Our target is a DUF3572 domain-containing protein from Hyphomicrobiales, possibly just one domain of it, and our binder is an antibody Fv. Every structure and outcome here is computed by a prediction model, and nothing has been measured.

Here is the target: MKGPRGMSPEAAEALAIQALSFLAEDSERLTRFFSVTGLDPAGIREASTAPGFLAGVLAYIASDEALATEFIAAASCSPDDIFRAHTALGGQPWEREIP

And here is the starting design: VH: EVQLQQSGAELVKPGSSVKISCKTSGDSITNALINWVKQSHGKSLEWIGNIHPRYGFLRYNQKFKGKATLTVDKSSSTAYIQLNSLTSEDSAVYYCARRDTSDSYDSYNSKVYWGQGTTLTVSS VL: DIVMTQSPASLSASVGDTVTITCRASEFIGNKLTWYQQKQGGSPQLLVYAASNLADAVPSRFSGSGSGTQFSLKINRLQPEDFGTYYCQHLSNSSWAFGGGTKLEIK

Backbone model:
Amino acid sequence: MKGPRGMSPEAAEALAIQALSFLAEDSERLTRFFSVTGLDPAGIREASTAPGFLAGVLAYIASDEALATEFIAAASCSPDDIFRAHTALGGQPWEREIP
Amino acid sequence: EVQLQQSGAELVKPGSSVKISCKTSGDSITNALINWVKQSHGKSLEWIGNIHPRYGFLRYNQKFKGKATLTVDKSSSTAYIQLNSLTSEDSAVYYCARRDTSDSYDSYNSKVYWGQGTTLTVSS
Amino acid sequence: DIVMTQSPASLSASVGDTVTITCRASEFIGNKLTWYQQKQGGSPQLLVYAASNLADAVPSRFSGSGSGTQFSLKINRLQPEDFGTYYCQHLSNSSWAFGGGTKLEIK
Repeated sequence: MKGPRGMSPEAAEALAIQALSFLAEDSERLTRFFSVTGLDPAGIREASTAPGFLAGVLAYIASDEALATEFIAAASCSPDDIFRAHTALGGQPWEREIP
Repeated sequence: EVQLQQSGAELVKPGSSVKISCKTSGDSITNALINWVKQSHGKSLEWIGNIHPRYGFLRYNQKFKGKATLTVDKSSSTAYIQLNSLTSEDSAVYYCARRDTSDSYDSYNSKVYWGQGTTLTVSS
Repeated sequence: DIVMTQSPASLSASVGDTVTITCRASEFIGNKLTWYQQKQGGSPQLLVYAASNLADAVPSRFSGSGSGTQFSLKINRLQPEDFGTYYCQHLSNSSWAFGGGTKLEIK
């Protein structure tokens, strides 16, 4: 495993796309995703083209321990990979949280 | 009860930037969409965009891309709009409006809570 | 982009009158339409959601109707506190679109 900042943008994007596919494969998962996040199904194709969208998908997966566990198993990745991918996709406002 | 308290009126010079805050009390900001709306004097309401504080999902009205940047600080339950490269056309009242997300996708009857508005005047 | 066309732009009426304000969407929006009242100096206040449901504490003299692309707000027995500006809005998670407003004035 590479250092804390070792995940490439390409690898992060690939993992986030796997996460989106994982959600879409189960109608109950997908329905809950829309309900909890407030996203519209009609607008998701356009929304999915933005880097912030993919980071948001990973954040959603990580927010639910059971869901994250299922995804980790399905993707053959580690919990740290979700966090690293989220960071690599620019899903953080570190400078906005600095006191 | 949910309340939204916006920062005070701003008087700024053309070309500068301003950051308007919207603090939520009475509930957590993380289960809501925070919308921003512009109302120029004597005119209708224009939607600027929204942000989902927990997940970071952003939407912008195309008219405001590059003009507005939406952010949130979850620890203080505060949403922000930053407006850049200000001109007199940016003078308006700016509202934040909170729309709760729910367990049901089609809850179009979700409550909407409005802030009191923040008057921005760009001197010319 | 969905455009909301609201009419009339202004309306003069007396206390006790019944008035109707209309709103047309540029495309089908089902029942995803909201009505607001805005009094001078105040923020918008919710009146009607999902085209026809009254918000909490809104008097029964207000009613919303319509679906698809054509919507109306009716106010029976106008009271002095009903004068102000009314807006329709298409409400979705992805975007909001407002009508141009109707200023309801006394006399």

We number sequentially along each chain, without an antibody numbering scheme. Binder residues carry a VH or VL label, and all others belong to the target.

The Fv sits around the end of a target helix. In CDR-H2, VH His52 and VH Tyr55 meet Val36 and Thr37, while VH Phe57 lies among Phe33, Leu39, Phe53 and Val57. The CDR-H3 backbone hydrogen-bonds to Ser35, and CDR-L3 reaches the loop at Gly38 and Asp40.

## VH H52N

We begin with VH His52, which hydrogen-bonds to the backbone of Val36 and rests against Thr37. Introducing H52N raises the predicted affinity, so this variant becomes the running best.

The asparagine bonds to the backbones of both residues, and nearby VH Leu33 and VH Arg59 pick up Gly38 and Gly43. A compact amide probably suits the backbone groups exposed where the helix ends.

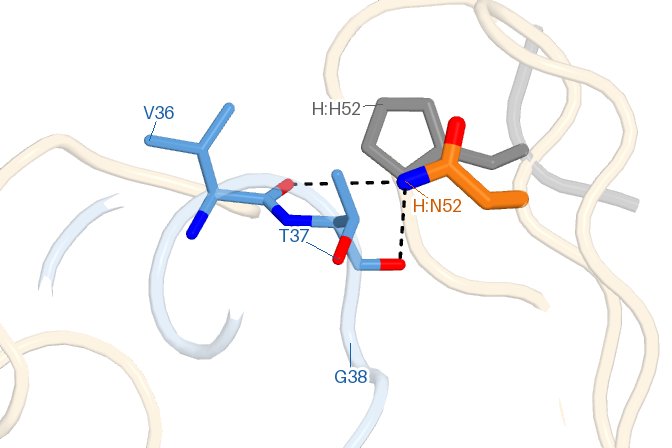
VH H52N beside Val36, Thr37 and Gly38, with the old side chain in gray, the new one in orange and the target in blue. Here and below, any dashes link polar atoms that lie close in one sampled model; the text counts only contacts that most of the models share.

## VH Y55F

VH Tyr55 lies against Val36, Thr37, Ala59 and Tyr60, and now also hydrogen-bonds to Ser63. Carrying Y55F, the modelled complex appears far more stable than the running best, and we keep the change.

The ring still touches all five residues, although VH Asn52 loses its packing against Thr37. Why would giving up a hydrogen bond help? This patch is largely nonpolar, and the bond may not repay the cost of stripping water from the hydroxyl.

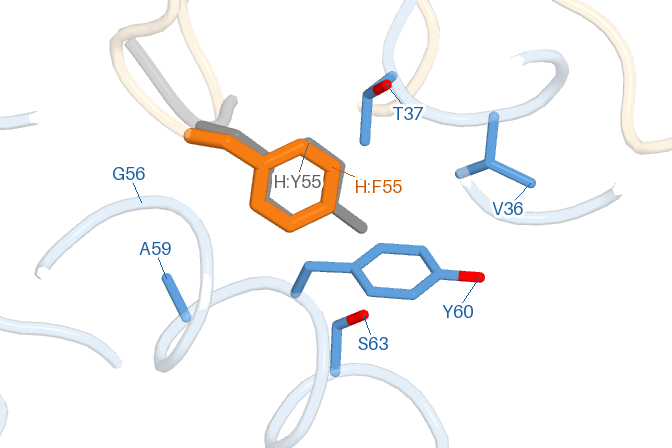
VH Y55F with Val36, Thr37, Ala59, Tyr60 and Ser63.

## VH S102R

Over in CDR-H3, VH Ser102 only grazes Ser35 and Val36 at this stage. With S102R applied, predicted binding is reduced, and the serine stays.

The arginine finds no lasting partner, and VH Leu33 slips off Gly38. A long, charged side chain seems to unsettle this spot while offering nothing in return.

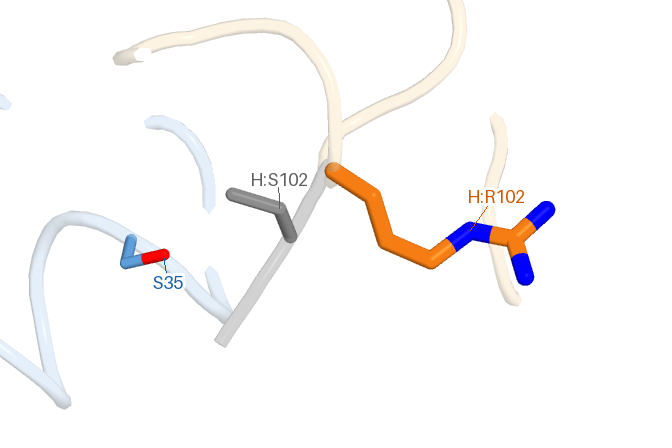
VH S102R near Ser35.

## VL S94Y

In CDR-L3, VL Ser94 hydrogen-bonds to Asp40. When S94Y is introduced into the running best, predicted binding declines sharply.

The tyrosine merely leans on Asp40, and a new backbone bond from VH Val72 to Gln92 does not compensate. The carboxylate is probably better served by a short, well-placed hydroxyl than by a ring.

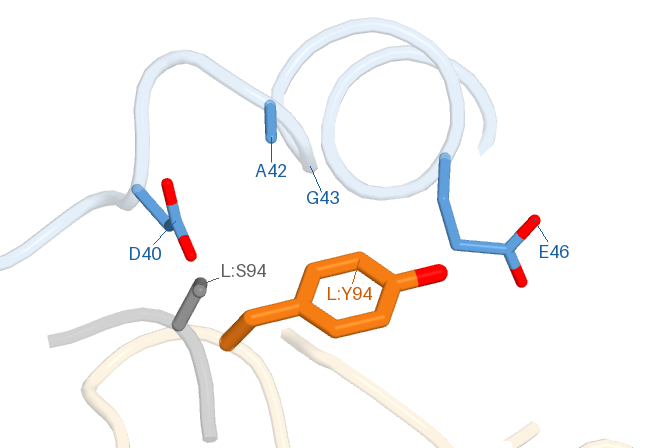
VL S94Y with Asp40, Ala42, Gly43 and Glu46.

## VH L33N

VH Leu33, in CDR-H1, rests against Gly38. Introducing L33N lowers the expected affinity.

The asparagine does bond to the backbone of Thr37, and VL Asn93 gains contact with Leu39. But glycine leaves a bare surface, and covering it with leucine may be worth more than an extra polar bond.

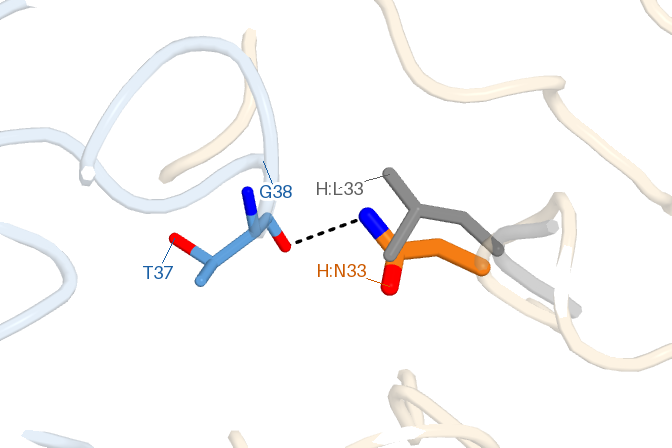
VH L33N beside Thr37 and Gly38.

## VH T101S

VH Thr101 both touches Val36 and hydrogen-bonds to its backbone. Carrying T101S, the modelled complex appears much less stable than the running best.

Serine keeps the hydroxyl, yet holds no steady contact with the target. Threonine's methyl group likely does two jobs, packing against the valine and keeping the hydroxyl pointed toward its partner.

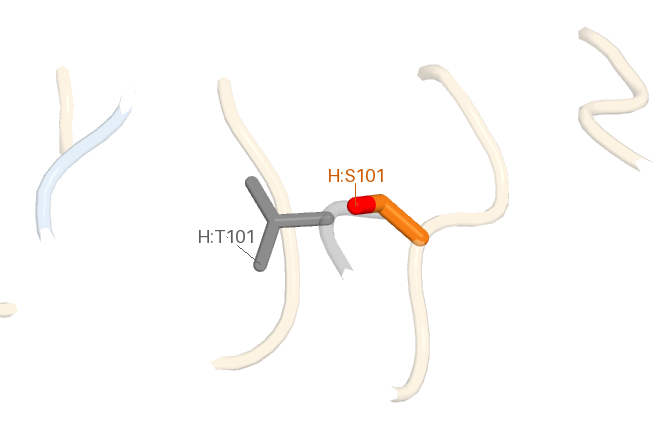
VH T101S, with the old binder laid onto the new pose and no target residue close enough to draw.

## VH Y105P

VH Tyr105 by now only brushes Phe34 and Ser35. With Y105P applied, predicted binding is enhanced, and this is our new running best.

The proline settles against Thr31 and Ser35, and the backbone of VH Asp103 gains a hydrogen bond to Arg32. Proline restricts the backbone, so it may hold CDR-H3 in a shape that fits the helix.

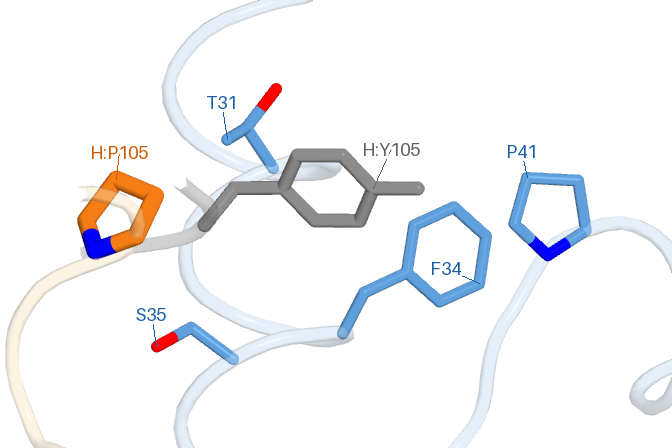
VH Y105P with Thr31, Phe34, Ser35 and Pro41.

## VH S102Y

We return to VH Ser102, whose backbone now hydrogen-bonds to Ser35. When S102Y is introduced, predicted binding declines.

That bond survives, but the neighboring one from VH Asp103 to Arg32 disappears. As with arginine, the added bulk seems to disturb nearby contacts without making its own.

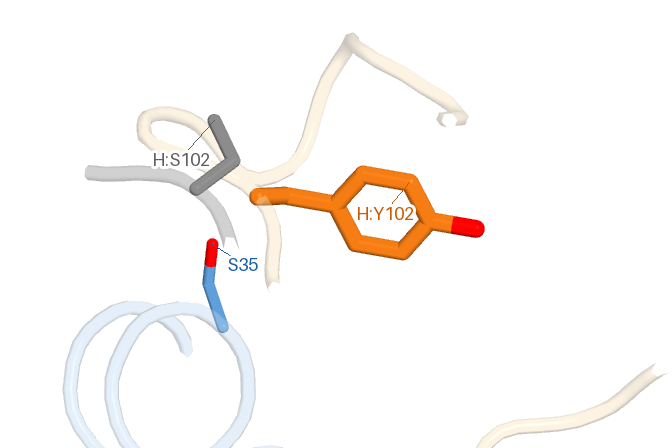
VH S102Y near Ser35.

## VH Y108S

VH Tyr108 makes no consistent contact with the target. Introducing Y108S lowers the predicted affinity.

The serine makes none either, and VH Asp103 even gains a salt bridge with Arg32. The contacts don't explain this result, though the tyrosine might support the loop from within.

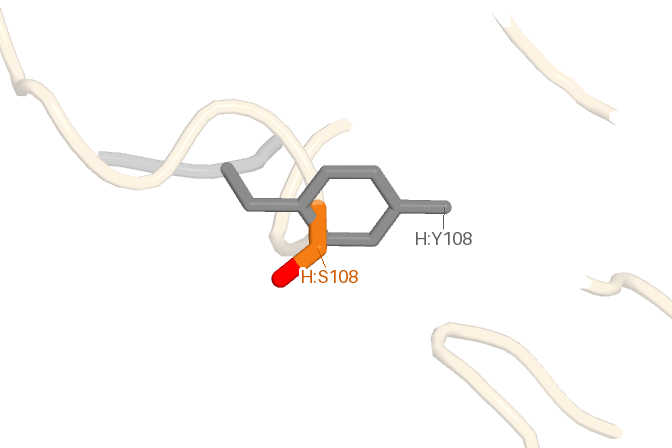
VH Y108S, with no target residue close enough to draw.

## VL N93V

VL Asn93 sits against Gly38. Carrying N93V, the modelled complex appears less stable than the running best.

Valine touches the same glycine, but VH Thr101 loses its hydrogen bond to Val36. Perhaps the branched side chain shifts how the two chains sit on the target.

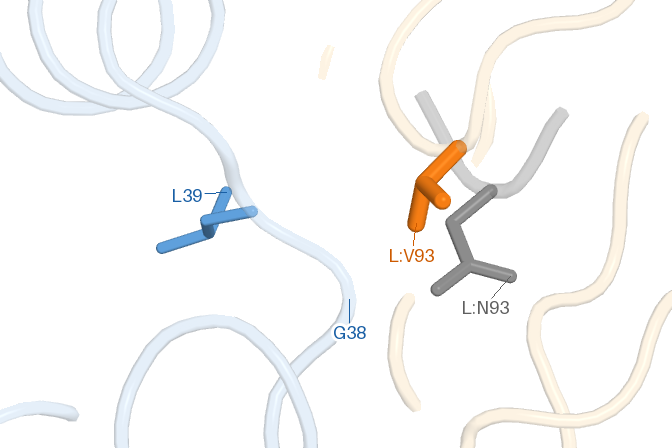
VL N93V beside Gly38 and Leu39.

## VL N93H

We stay with VL Asn93 and its contact with Gly38. With N93H applied, predicted binding is reduced.

Histidine also reaches the glycine, and VH Ser102 gains a backbone-to-backbone bond with Ser35, so the contacts give no clear reason. Asparagine may simply fit this loop better than either replacement.

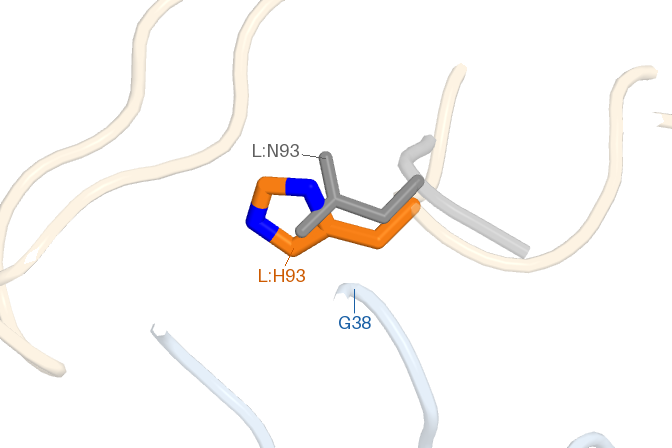
VL N93H beside Gly38.

## VH P105N

VH Pro105 lies against Thr31 and Ser35. When P105N is introduced into the running best, predicted binding declines.

The asparagine has no firm hold on the target. VH Thr101 also stops packing against Val36, and VH Asp103 loses its bond to Arg32. Losses spread along the loop fit the idea that proline organizes it.

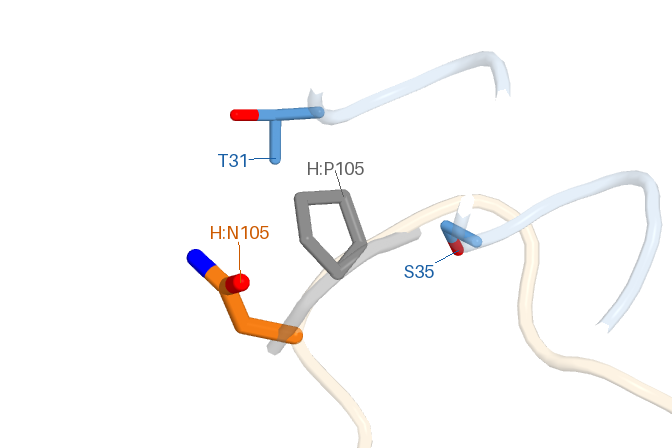
VH P105N with Thr31 and Ser35.

## VH F55Y

VH Phe55 covers Val36, Thr37, Ala59, Tyr60 and Ser63. Introducing F55Y, which restores the hydroxyl, greatly lowers the predicted affinity.

The tyrosine keeps four of these partners but loses Ser63, and VH Thr101 loses its bond to Val36. We have now seen this swap in both directions, and both suggest that the patch accommodates a hydroxyl poorly.

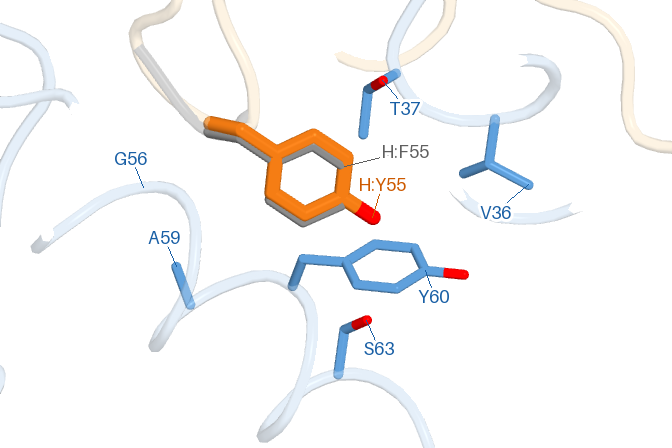
VH F55Y with Val36, Thr37, Ala59, Tyr60 and Ser63.

## VH L58F

VH Leu58 touches Ala50, in a target loop. Carrying L58F, the modelled complex appears less stable than the running best.

The ring reaches no new partner, and the bond from VH Asp103 to Arg32 is lost. The extra size may nudge the whole pose.

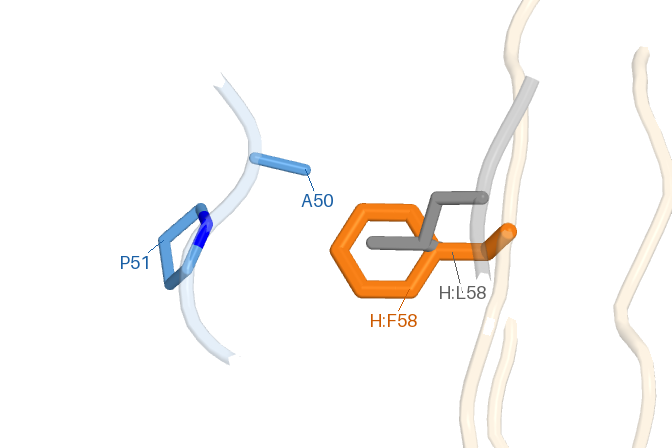
VH L58F beside Ala50 and Pro51.

## VH S102W

VH Ser102, again, bonds through its backbone to Ser35. With S102W applied, predicted binding is greatly reduced.

Tryptophan loses that bond and only skims Ser35 and Val36. VH Thr101 no longer packs against Val36, and VH Asp103 lets go of Arg32, while VH Arg59 gains a bond to the backbone of Gly38. So large a ring probably displaces the loop.

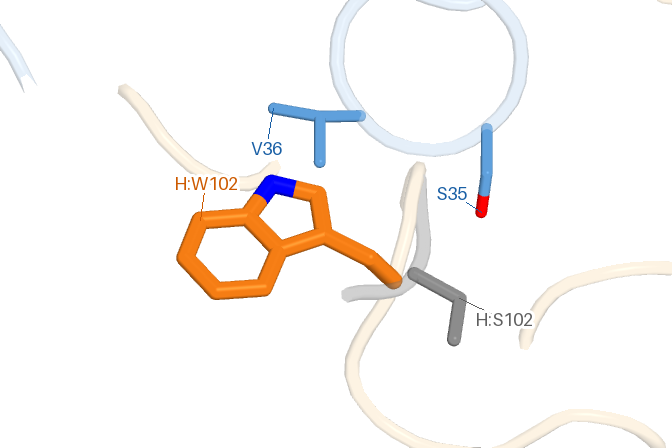
VH S102W near Ser35 and Val36.

## What this target asks of a binder

The best design overall carries VH H52N, Y55F and Y105P. It is predicted to bind far better than the start, with a confidently modelled interface.

Here is its sequence: VH: EVQLQQSGAELVKPGSSVKISCKTSGDSITNALINWVKQSHGKSLEWIGNINPRFGFLRYNQKFKGKATLTVDKSSSTAYIQLNSLTSEDSAVYYCARRDTSDSPDSYNSKVYWGQGTTLTVSS VL: DIVMTQSPASLSASVGDTVTITCRASEFIGNKLTWYQQKQGGSPQLLVYAASNLADAVPSRFSGSGSGTQFSLKINRLQPEDFGTYYCQHLSNSSWAFGGGTKLEIK

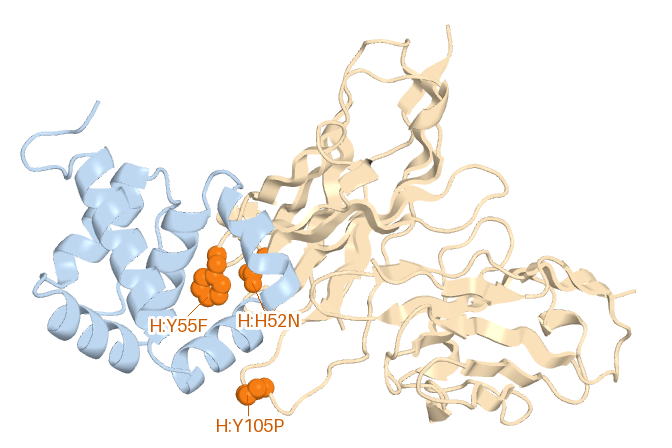
The whole final complex, with the target in pale blue, the binder in pale orange and the side chains that differ from the start as orange spheres.

So what do the predictions favor? In CDR-H2, they favor a plain aromatic ring at VH 55, over the patch from Val36 to Tyr60, and a small amide at VH 52, facing the backbone of Thr37. VH Phe57 makes extensive nonpolar contacts, and VH Arg59 and VH Lys65 form salt bridges with Glu46, though none of these three was varied.

In CDR-H3, they favor threonine at VH 101, a small serine at VH 102 and proline at VH 105, leaving the loop's backbone to bond with Ser35 and Arg32. Around Gly38 and Asp40, they favor keeping VH Leu33, VL Asn93 and VL Ser94.

They argue against a hydroxyl on the ring at VH 55, added bulk at VH 58, VH 102 or VL 94, and trimming VH Thr101 or VH Tyr108 to serine. In these models, a close fit around the end of the helix counts for more than a bigger side chain or one more hydrogen bond.